Q: The target is a CsbD family protein from a Betaproteobacteria bacterium, and the binder is a nanobody.
Target sequence: MDWTLIEKNWAEYQLNAKARWTRLSREDLEAIGGKRDRLIARVREVYSLDEPQAREQVDAWQGALRKISPFK
Starting nanobody sequence: QVQLQESGGGLVQAGGSLRLSCAASGSIRGIPAMGWYRQAPGKQRELVAHSVLTGFTEYADSVKGRFTISRDNAKNTVYLQMNSLKPEDTAVYYCNAFVFRRFVTLAEYWGQGTQVTVSS

Predicted starting complex, target first:
């Protein structure tokens, strides 16, 4: 699953992201719009992480989606 | 439909302990995440603790070291052990859950809340 597919279907992923990072507001998720860099940036800010730490979390989340998503 | 029912609230003296429970019932395919929020009068609802099925947990800074979230996945139940309670912990505590609808799509549910009152 690549980020083009996540972005196109972001409405279906928003609450999945909220479930992983519950501190992200619904407004945050709307502004992210399924873009990897925006999600990393917001996770970094809200969770007080450096960029590699935030990227690791986002990549792990994306990997978990691959296991359950019908979109490959 | 999914229903969340909190229990375990009540009145306790400062320094005391309480254990909250929240059981999910209804049509449940799985619950990737459950958590606790609280709202004191005149304040916004705030995160207390959150547990992701994969093992990730997080706590509000104000409760770290005093509160522990745990889950019994067989019972679709989340717990909040609250130790060393303070008057500022007084609030209505709400259970929250994210439940699978299909594939990656979730629905979010809230309980009706349980009152916790900590007297000095």
Every structure and every change in binding discussed here is computed by a model from predicted complexes, not measured. Round one pairs two mutations, numbered straight along the chain. p.Phe56Thr is in CDR2, where Phe56 packs against the target's Arg20. p.Leu106Ile is in CDR3, where Leu106 rests on the target's Leu15 and Asn16. Suppose someone swapped in both. Would that be an upgrade for binding?

A: No, a predicted downgrade. Ile106 keeps both of its neighbours, but Thr56 hardly reaches Arg20. The likelier cost is the lost bulk at 56, though the pair was not separated. The starting design remains the current lead.

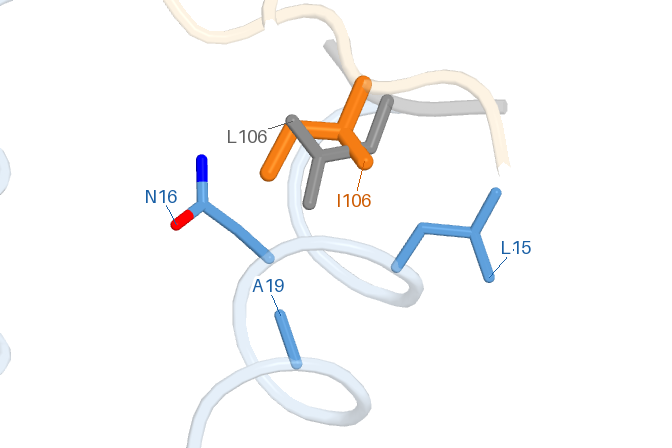
Close-up of p.Leu106Ile, with the old side chain in gray, the new one in orange and the target's Leu15, Asn16 and Ala19 in blue. In every panel, a dashed line is a polar contact in that particular model; the text follows the consensus of the predictions, so the two can differ.

Q: Next, p.Phe56Arg comes with p.Phe103Gly. Phe56 still covers the target's Arg20, and Phe103, in CDR3, packs on the target's Pro70. Tell me what the two together do to affinity for the target.

A: They lower it, by prediction. Arg56 still lies against Arg20, but now two positive charges sit close together, which probably hurts. Gly103 has no side chain to offer and only grazes the target's Ile68. Nearby, Leu47 loses its contact with the target's Arg23, while Phe98 gains one with Leu15. The blame can't be divided, and the lead is unchanged.

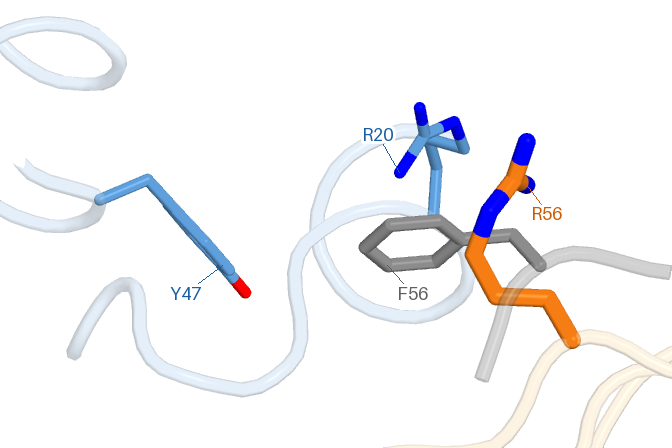
Close-up of p.Phe56Arg beside the target's Arg20 and Tyr47.

Q: Now a single mutation in CDR3, p.Phe98Ile. Phe98 packs on the target's Lys18 and Ala19. For my report I need a short answer, if you would be so kind: what is the expected effect on binding?

A: Expected to diminish binding, and by a large margin. With Ile98 the model no longer settles on a reliable placement, so there are no new contacts to read. Ile is greasy too, so the likely loss is the broad, flat aromatic ring. Phe98 stays.

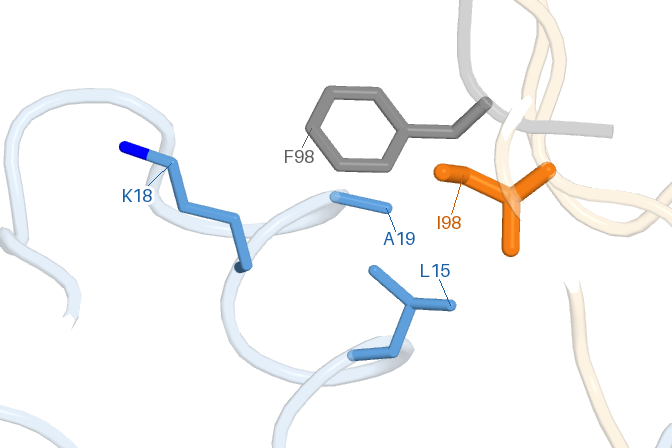
Close-up of p.Phe98Ile, with the target's Leu15, Lys18 and Ala19.

Q: Near the end of CDR3, Glu108 forms a salt bridge with the target's Arg26. Does p.Glu108Gln make this binder stickier to the target?

A: No, about equally sticky, according to the prediction. Gln108 has no charge to pair with Arg26 and just brushes the target's Leu15. That salt bridge seems to add little here, perhaps because both charges give up water to form it. The mutation is not carried forward.

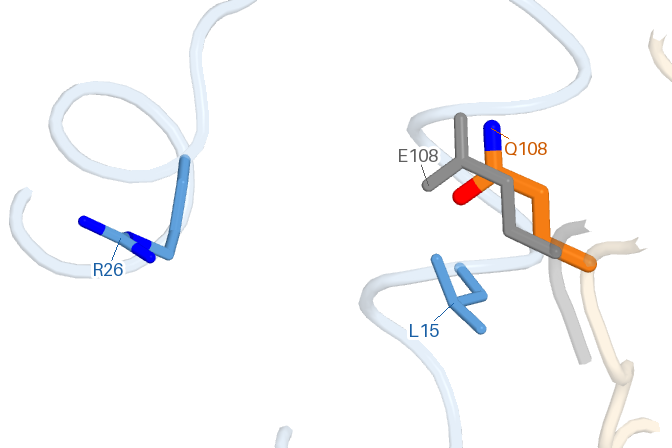
Close-up of p.Glu108Gln, with the target's Leu15 and Arg26.

Q: This round joins p.Phe56Glu, which replaces the ring over the target's Arg20, with p.Leu106Thr, which replaces the side chain on Leu15 and Asn16. Would the pair tighten or loosen the grip on the target?

A: Loosen it, and heavily, in the model. Glu56 does gain a salt bridge with Arg20, and Leu53 picks up contacts with Ala19 and Arg20. But Thr106 keeps only Leu15, and three binder residues lose target contacts: Ala33 with Ala19, Tyr37 with Thr22, and Leu47 with Thr22. The new charge pair apparently can't repay the lost packing, though neither mutation is isolated. The lead stands.

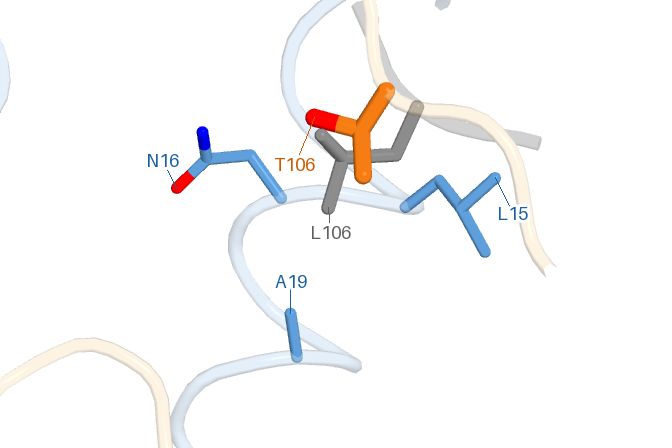
Close-up of p.Leu106Thr, with the target's Leu15, Asn16 and Ala19.

Q: Ala33, in CDR1, sits against the target's Ala19. Suppose someone swapped in p.Ala33Arg together with p.Phe56Leu, the latter again at the Arg20 contact. Would that be an upgrade for binding?

A: No, a severe downgrade in the prediction. The modelled complex loses any dependable arrangement, so neither new side chain has contacts worth describing. A long, charged Arg where a tiny Ala met another Ala is a plausible cause, but Leu56 changed as well. The lead is still the starting design.

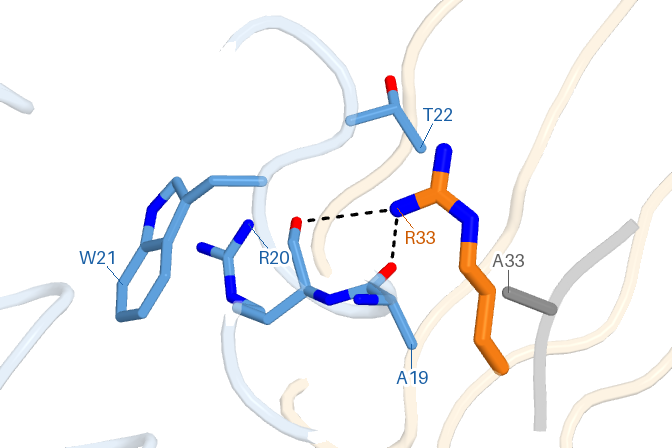
Close-up of p.Ala33Arg, with the target's Ala19, Arg20, Trp21 and Thr22.

Q: p.Phe56Leu returns, this time with p.Val104Ser in CDR3. Val104 packs on the target's Tyr13, Leu65 and Ile68, and its backbone hydrogen-bonds to Asn16. Tell me what this pair does to affinity for the target.

A: The model says it lowers it. Leu56 still packs on Arg20. Ser104 keeps the backbone hydrogen bond but holds only Ile68 of its three packing partners. A small polar side chain probably suits that greasy patch poorly, although Leu56 may share the cost. Nothing is carried forward.

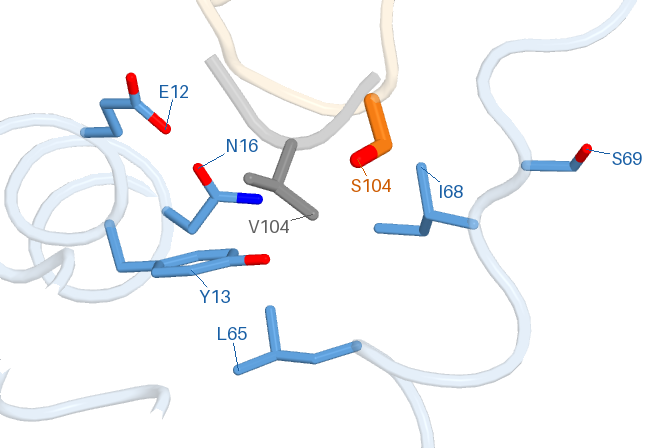
Close-up of p.Val104Ser, with the target's Glu12, Tyr13, Asn16, Leu65, Ile68 and Ser69.

Q: Glu58, in CDR2, makes a salt bridge with the target's Arg23, packs on it, and also packs on and hydrogen-bonds to Tyr47. For my report, briefly: what is the expected effect of p.Glu58Asp on binding?

A: Expected to enhance binding. Asp58 keeps the salt bridge and packing with Arg23 but gives up Tyr47. The contact list alone doesn't explain the gain; perhaps the shorter acid simply fits better beside Arg23. The current lead is now the starting design plus Asp58.

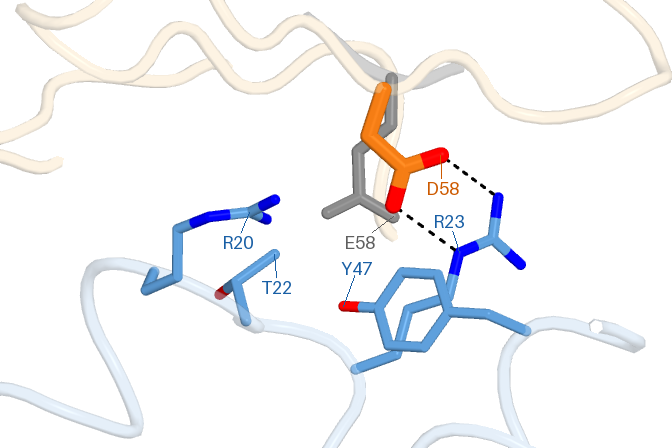
Close-up of p.Glu58Asp, with the target's Arg20, Thr22, Arg23 and Tyr47.

Q: Staying at that position, p.Asp58Asn keeps nearly the same shape. Asp58 has its salt bridge and packing with the target's Arg23. Does Asn58 make this binder stickier to the target?

A: No, much less sticky, by prediction. Asn58 still packs on Arg23 and hydrogen-bonds to it, but it carries no charge. Since size barely changes, the missing negative charge is the likely reason. Asp58 stays in the lead.

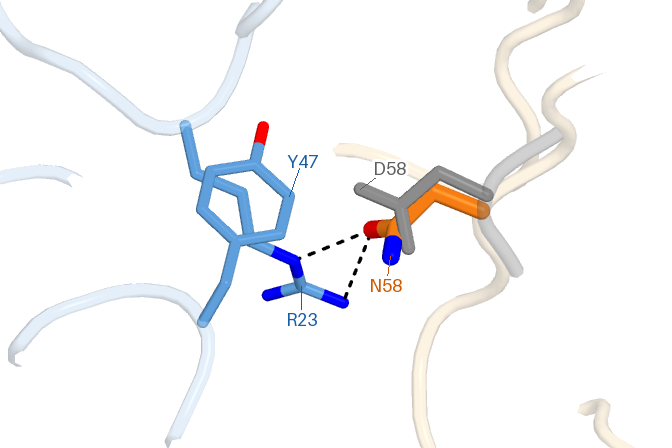
Close-up of p.Asp58Asn, with the target's Arg23 and Tyr47.

Q: Back in CDR3, Phe103 packs on the target's Pro70. Would p.Phe103Leu tighten or loosen the grip on the target?

A: Neither, likely, as the model sees it. Leu103 has no lasting contact with the target, yet predicted binding holds steady. The Pro70 contact seems to carry little weight, and Phe103 is retained.

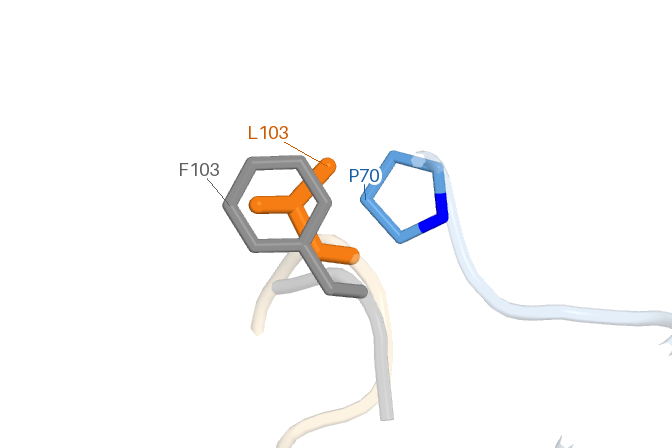
Close-up of p.Phe103Leu, with the target's Pro70.

Q: His50, in CDR2, uses its side chain to hydrogen-bond to the backbone of the target's Ala19, and it packs on Thr22. Suppose someone swapped in p.His50Tyr. Would that be an upgrade for binding?

A: No, a predicted downgrade. Tyr50 still packs on Thr22 but loses the hydrogen bond to Ala19, which is the likeliest cost. Val104 also loses a contact with the target's Ser69. His50 remains.

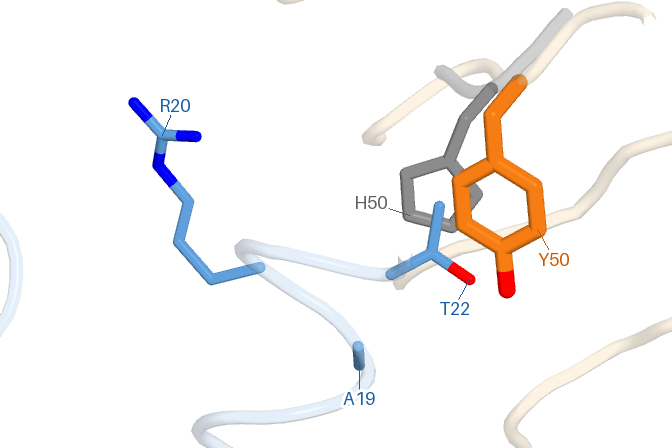
Close-up of p.His50Tyr, with the target's Ala19, Arg20 and Thr22.

Q: In the current lead, Glu108 only skims the target's Leu15. Tell me what p.Glu108Tyr does to affinity for the target.

A: It lowers it, in the model's estimate. Tyr108 touches Leu15 just as lightly, but Val104 loses its backbone hydrogen bond to Asn16 and its packing on Ser69. Gln108 was tolerated earlier, so the bulk of Tyr is a likelier problem than the missing charge. The lead doesn't change.

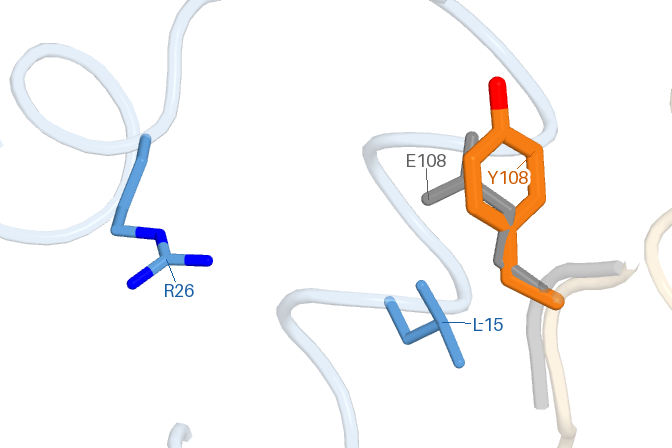
Close-up of p.Glu108Tyr, with the target's Leu15 and Arg26.

Q: Two CDR3 mutations come together here: p.Phe103Ile, at the Pro70 contact, and p.Thr105Arg, where Thr105 scarcely meets the target's Glu12. For my report, in short: what is the expected effect on binding?

A: Expected to have no effect. Ile103 still packs on Pro70, and Arg105 forms a salt bridge with Glu12. Even so, the added charge pair brings no visible benefit, possibly because its attraction is offset by lost contact with water. Neither mutation is kept.

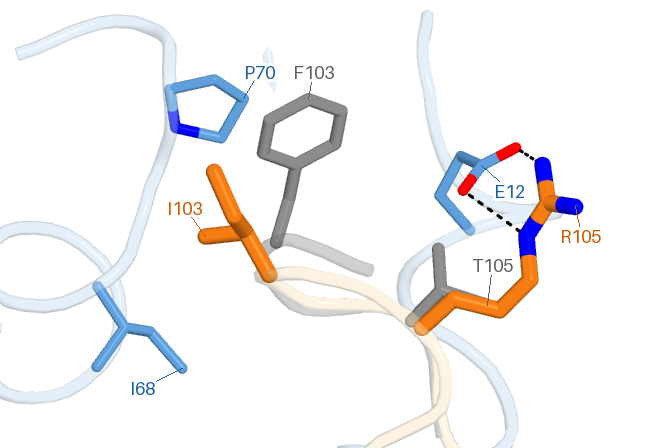
Close-up of p.Phe103Ile and p.Thr105Arg, with the target's Glu12, Ile68 and Pro70.

Q: Leu106 still packs on the target's Leu15 and Asn16. Does p.Leu106Phe make this binder stickier to the target?

A: Yes, stickier, by prediction. Phe106 holds Leu15 and Asn16 and adds Ala19, while Phe103 gains the target's Met1. Phe100 loses Ile68 and Val104 loses Ser69. The larger ring probably covers more of the target's surface. The lead now carries Asp58 and Phe106.

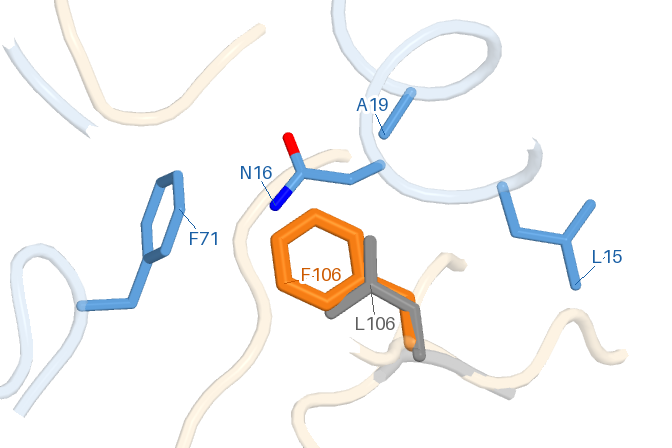
Close-up of p.Leu106Phe, with the target's Leu15, Asn16, Ala19 and Phe71.

Q: Pro32, in CDR1, has no steady contact with the target. Would p.Pro32Leu tighten or loosen the grip?

A: Loosen it, the model predicts. Leu32 does pack on the target's Asn16 and Ala19, but Phe106 already occupies that area, so crowding is a reasonable guess. Elsewhere, Phe103 loses Met1, and Val104 loses both Tyr13 and its backbone hydrogen bond to Asn16. Pro32 stays.

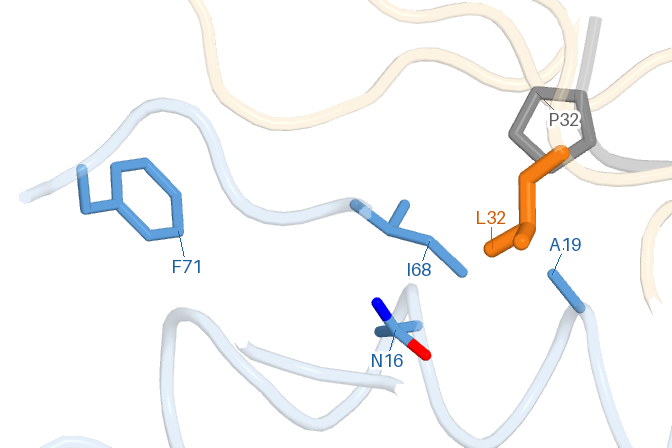
Close-up of p.Pro32Leu, with the target's Asn16, Ala19, Ile68 and Phe71.

Q: Phe98 is still packed on the target's Lys18 and Ala19. Suppose someone swapped in p.Phe98Leu. Would that be an upgrade for binding?

A: No, a steep downgrade in the prediction. As with Ile98, the complex has no trustworthy placement and so no contacts to interpret. Both replacements are greasy but not aromatic, which again points to the ring. Phe98 is kept.

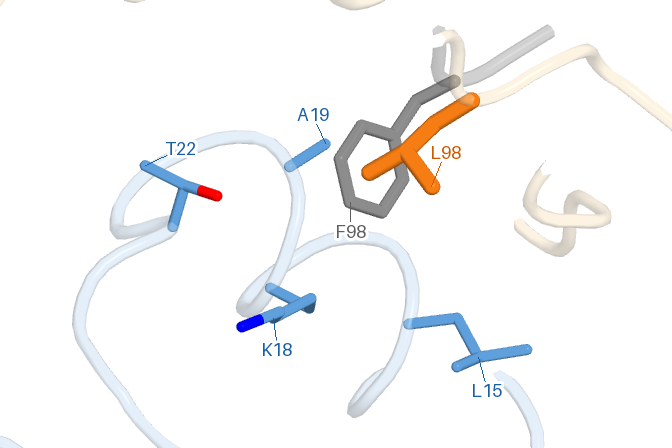
Close-up of p.Phe98Leu, with the target's Leu15, Lys18, Ala19 and Thr22.

Q: p.Pro32Leu comes back, now with p.Phe106Val. Pro32 touches nothing steadily, while Phe106 covers the target's Leu15, Asn16 and Ala19. Tell me what the pair does to affinity for the target.

A: It raises it, according to the model. Leu32 takes over Asn16 and Ala19, and Val106 keeps Leu15. Arg29 newly packs on the target's Pro70 and hydrogen-bonds to its backbone, and Thr54 reaches Ile68. The smaller Val probably leaves room for Leu32, which did worse beside Phe106. Val106 was not tried with Pro32. The lead now has Leu32, Asp58 and Val106.

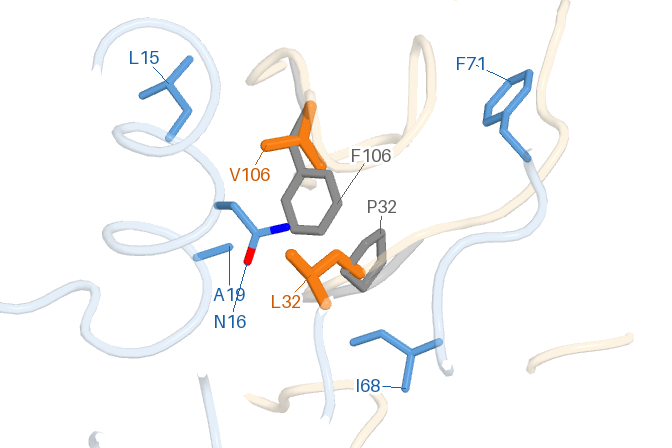
Close-up of p.Phe106Val and p.Pro32Leu, with the target's Leu15, Asn16, Ala19, Ile68 and Phe71.

Q: Arg102, in CDR3, forms a salt bridge with the target's Glu12. For my report, one line: what is the expected effect of p.Arg102Met on binding?

A: Expected to have no effect. Met102 loses the salt bridge and only lightly meets the target's Phe71. As with Arg105, a charge pair with Glu12 seems to count for little. Arg102 is retained.

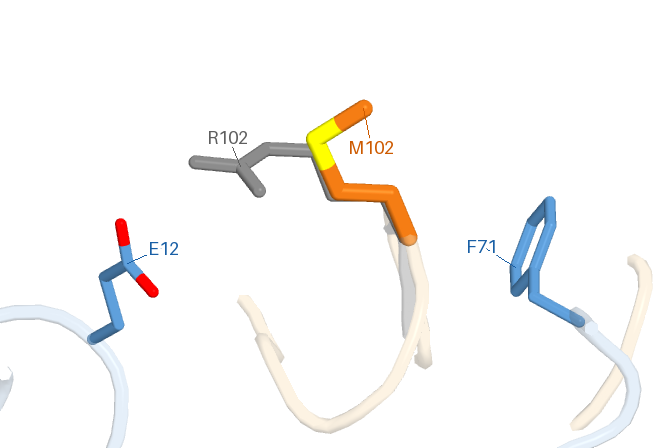
Close-up of p.Arg102Met, with the target's Glu12 and Phe71.

Q: Which design comes out best overall, and what does this target want from a binder?

A: The best is the lead with Leu32, Asp58 and Val106, predicted to bind far more strongly than the starting design.
Best design sequence: QVQLQESGGGLVQAGGSLRLSCAASGSIRGILAMGWYRQAPGKQRELVAHSVLTGFTDYADSVKGRFTISRDNAKNTVYLQMNSLKPEDTAVYYCNAFVFRRFVTVAEYWGQGTQVTVSS

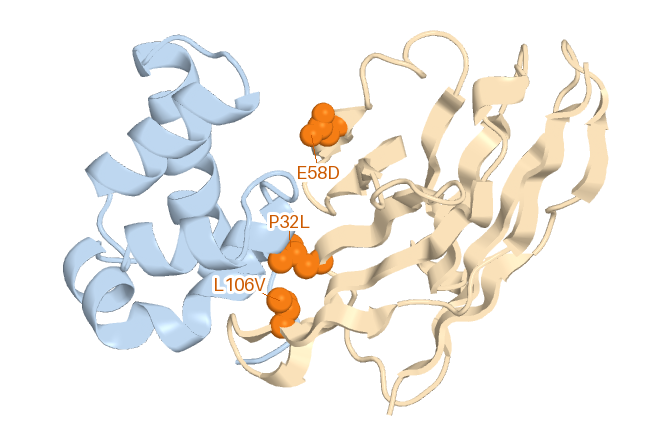
The whole final complex, with the target in pale blue, the binder in pale orange and the side chains that differ from the start as orange spheres.

The predictions favor an aromatic ring at 98 on the target's Lys18 and Ala19; Ile and Leu both fail badly there. At 58 they favor a negative charge facing Arg23, with Asp ahead of Glu and neutral Asn far behind. At 50, His is preferred to Tyr, probably for its hydrogen bond to the backbone of Ala19.

Positions 32 and 106 are best chosen together, since they share the surface around Asn16 and Ala19. Leu32 does well with Val106 and poorly with Phe106, while Phe106 does well with Pro32.

Other lessons are less certain because mutations were paired. Phe56 over Arg20 looks worth keeping, as every combination replacing it is predicted to do worse. Small Ala33 and greasy Val104 also look sensible to keep.

Positions 102, 103 and 108 are more forgiving, though not of everything: Tyr108 does worse, and Gly103 appears only in a losing pair. What to avoid is bulk in tight spots, positive charge beside Arg20, and counting on a new salt bridge to make up for lost packing.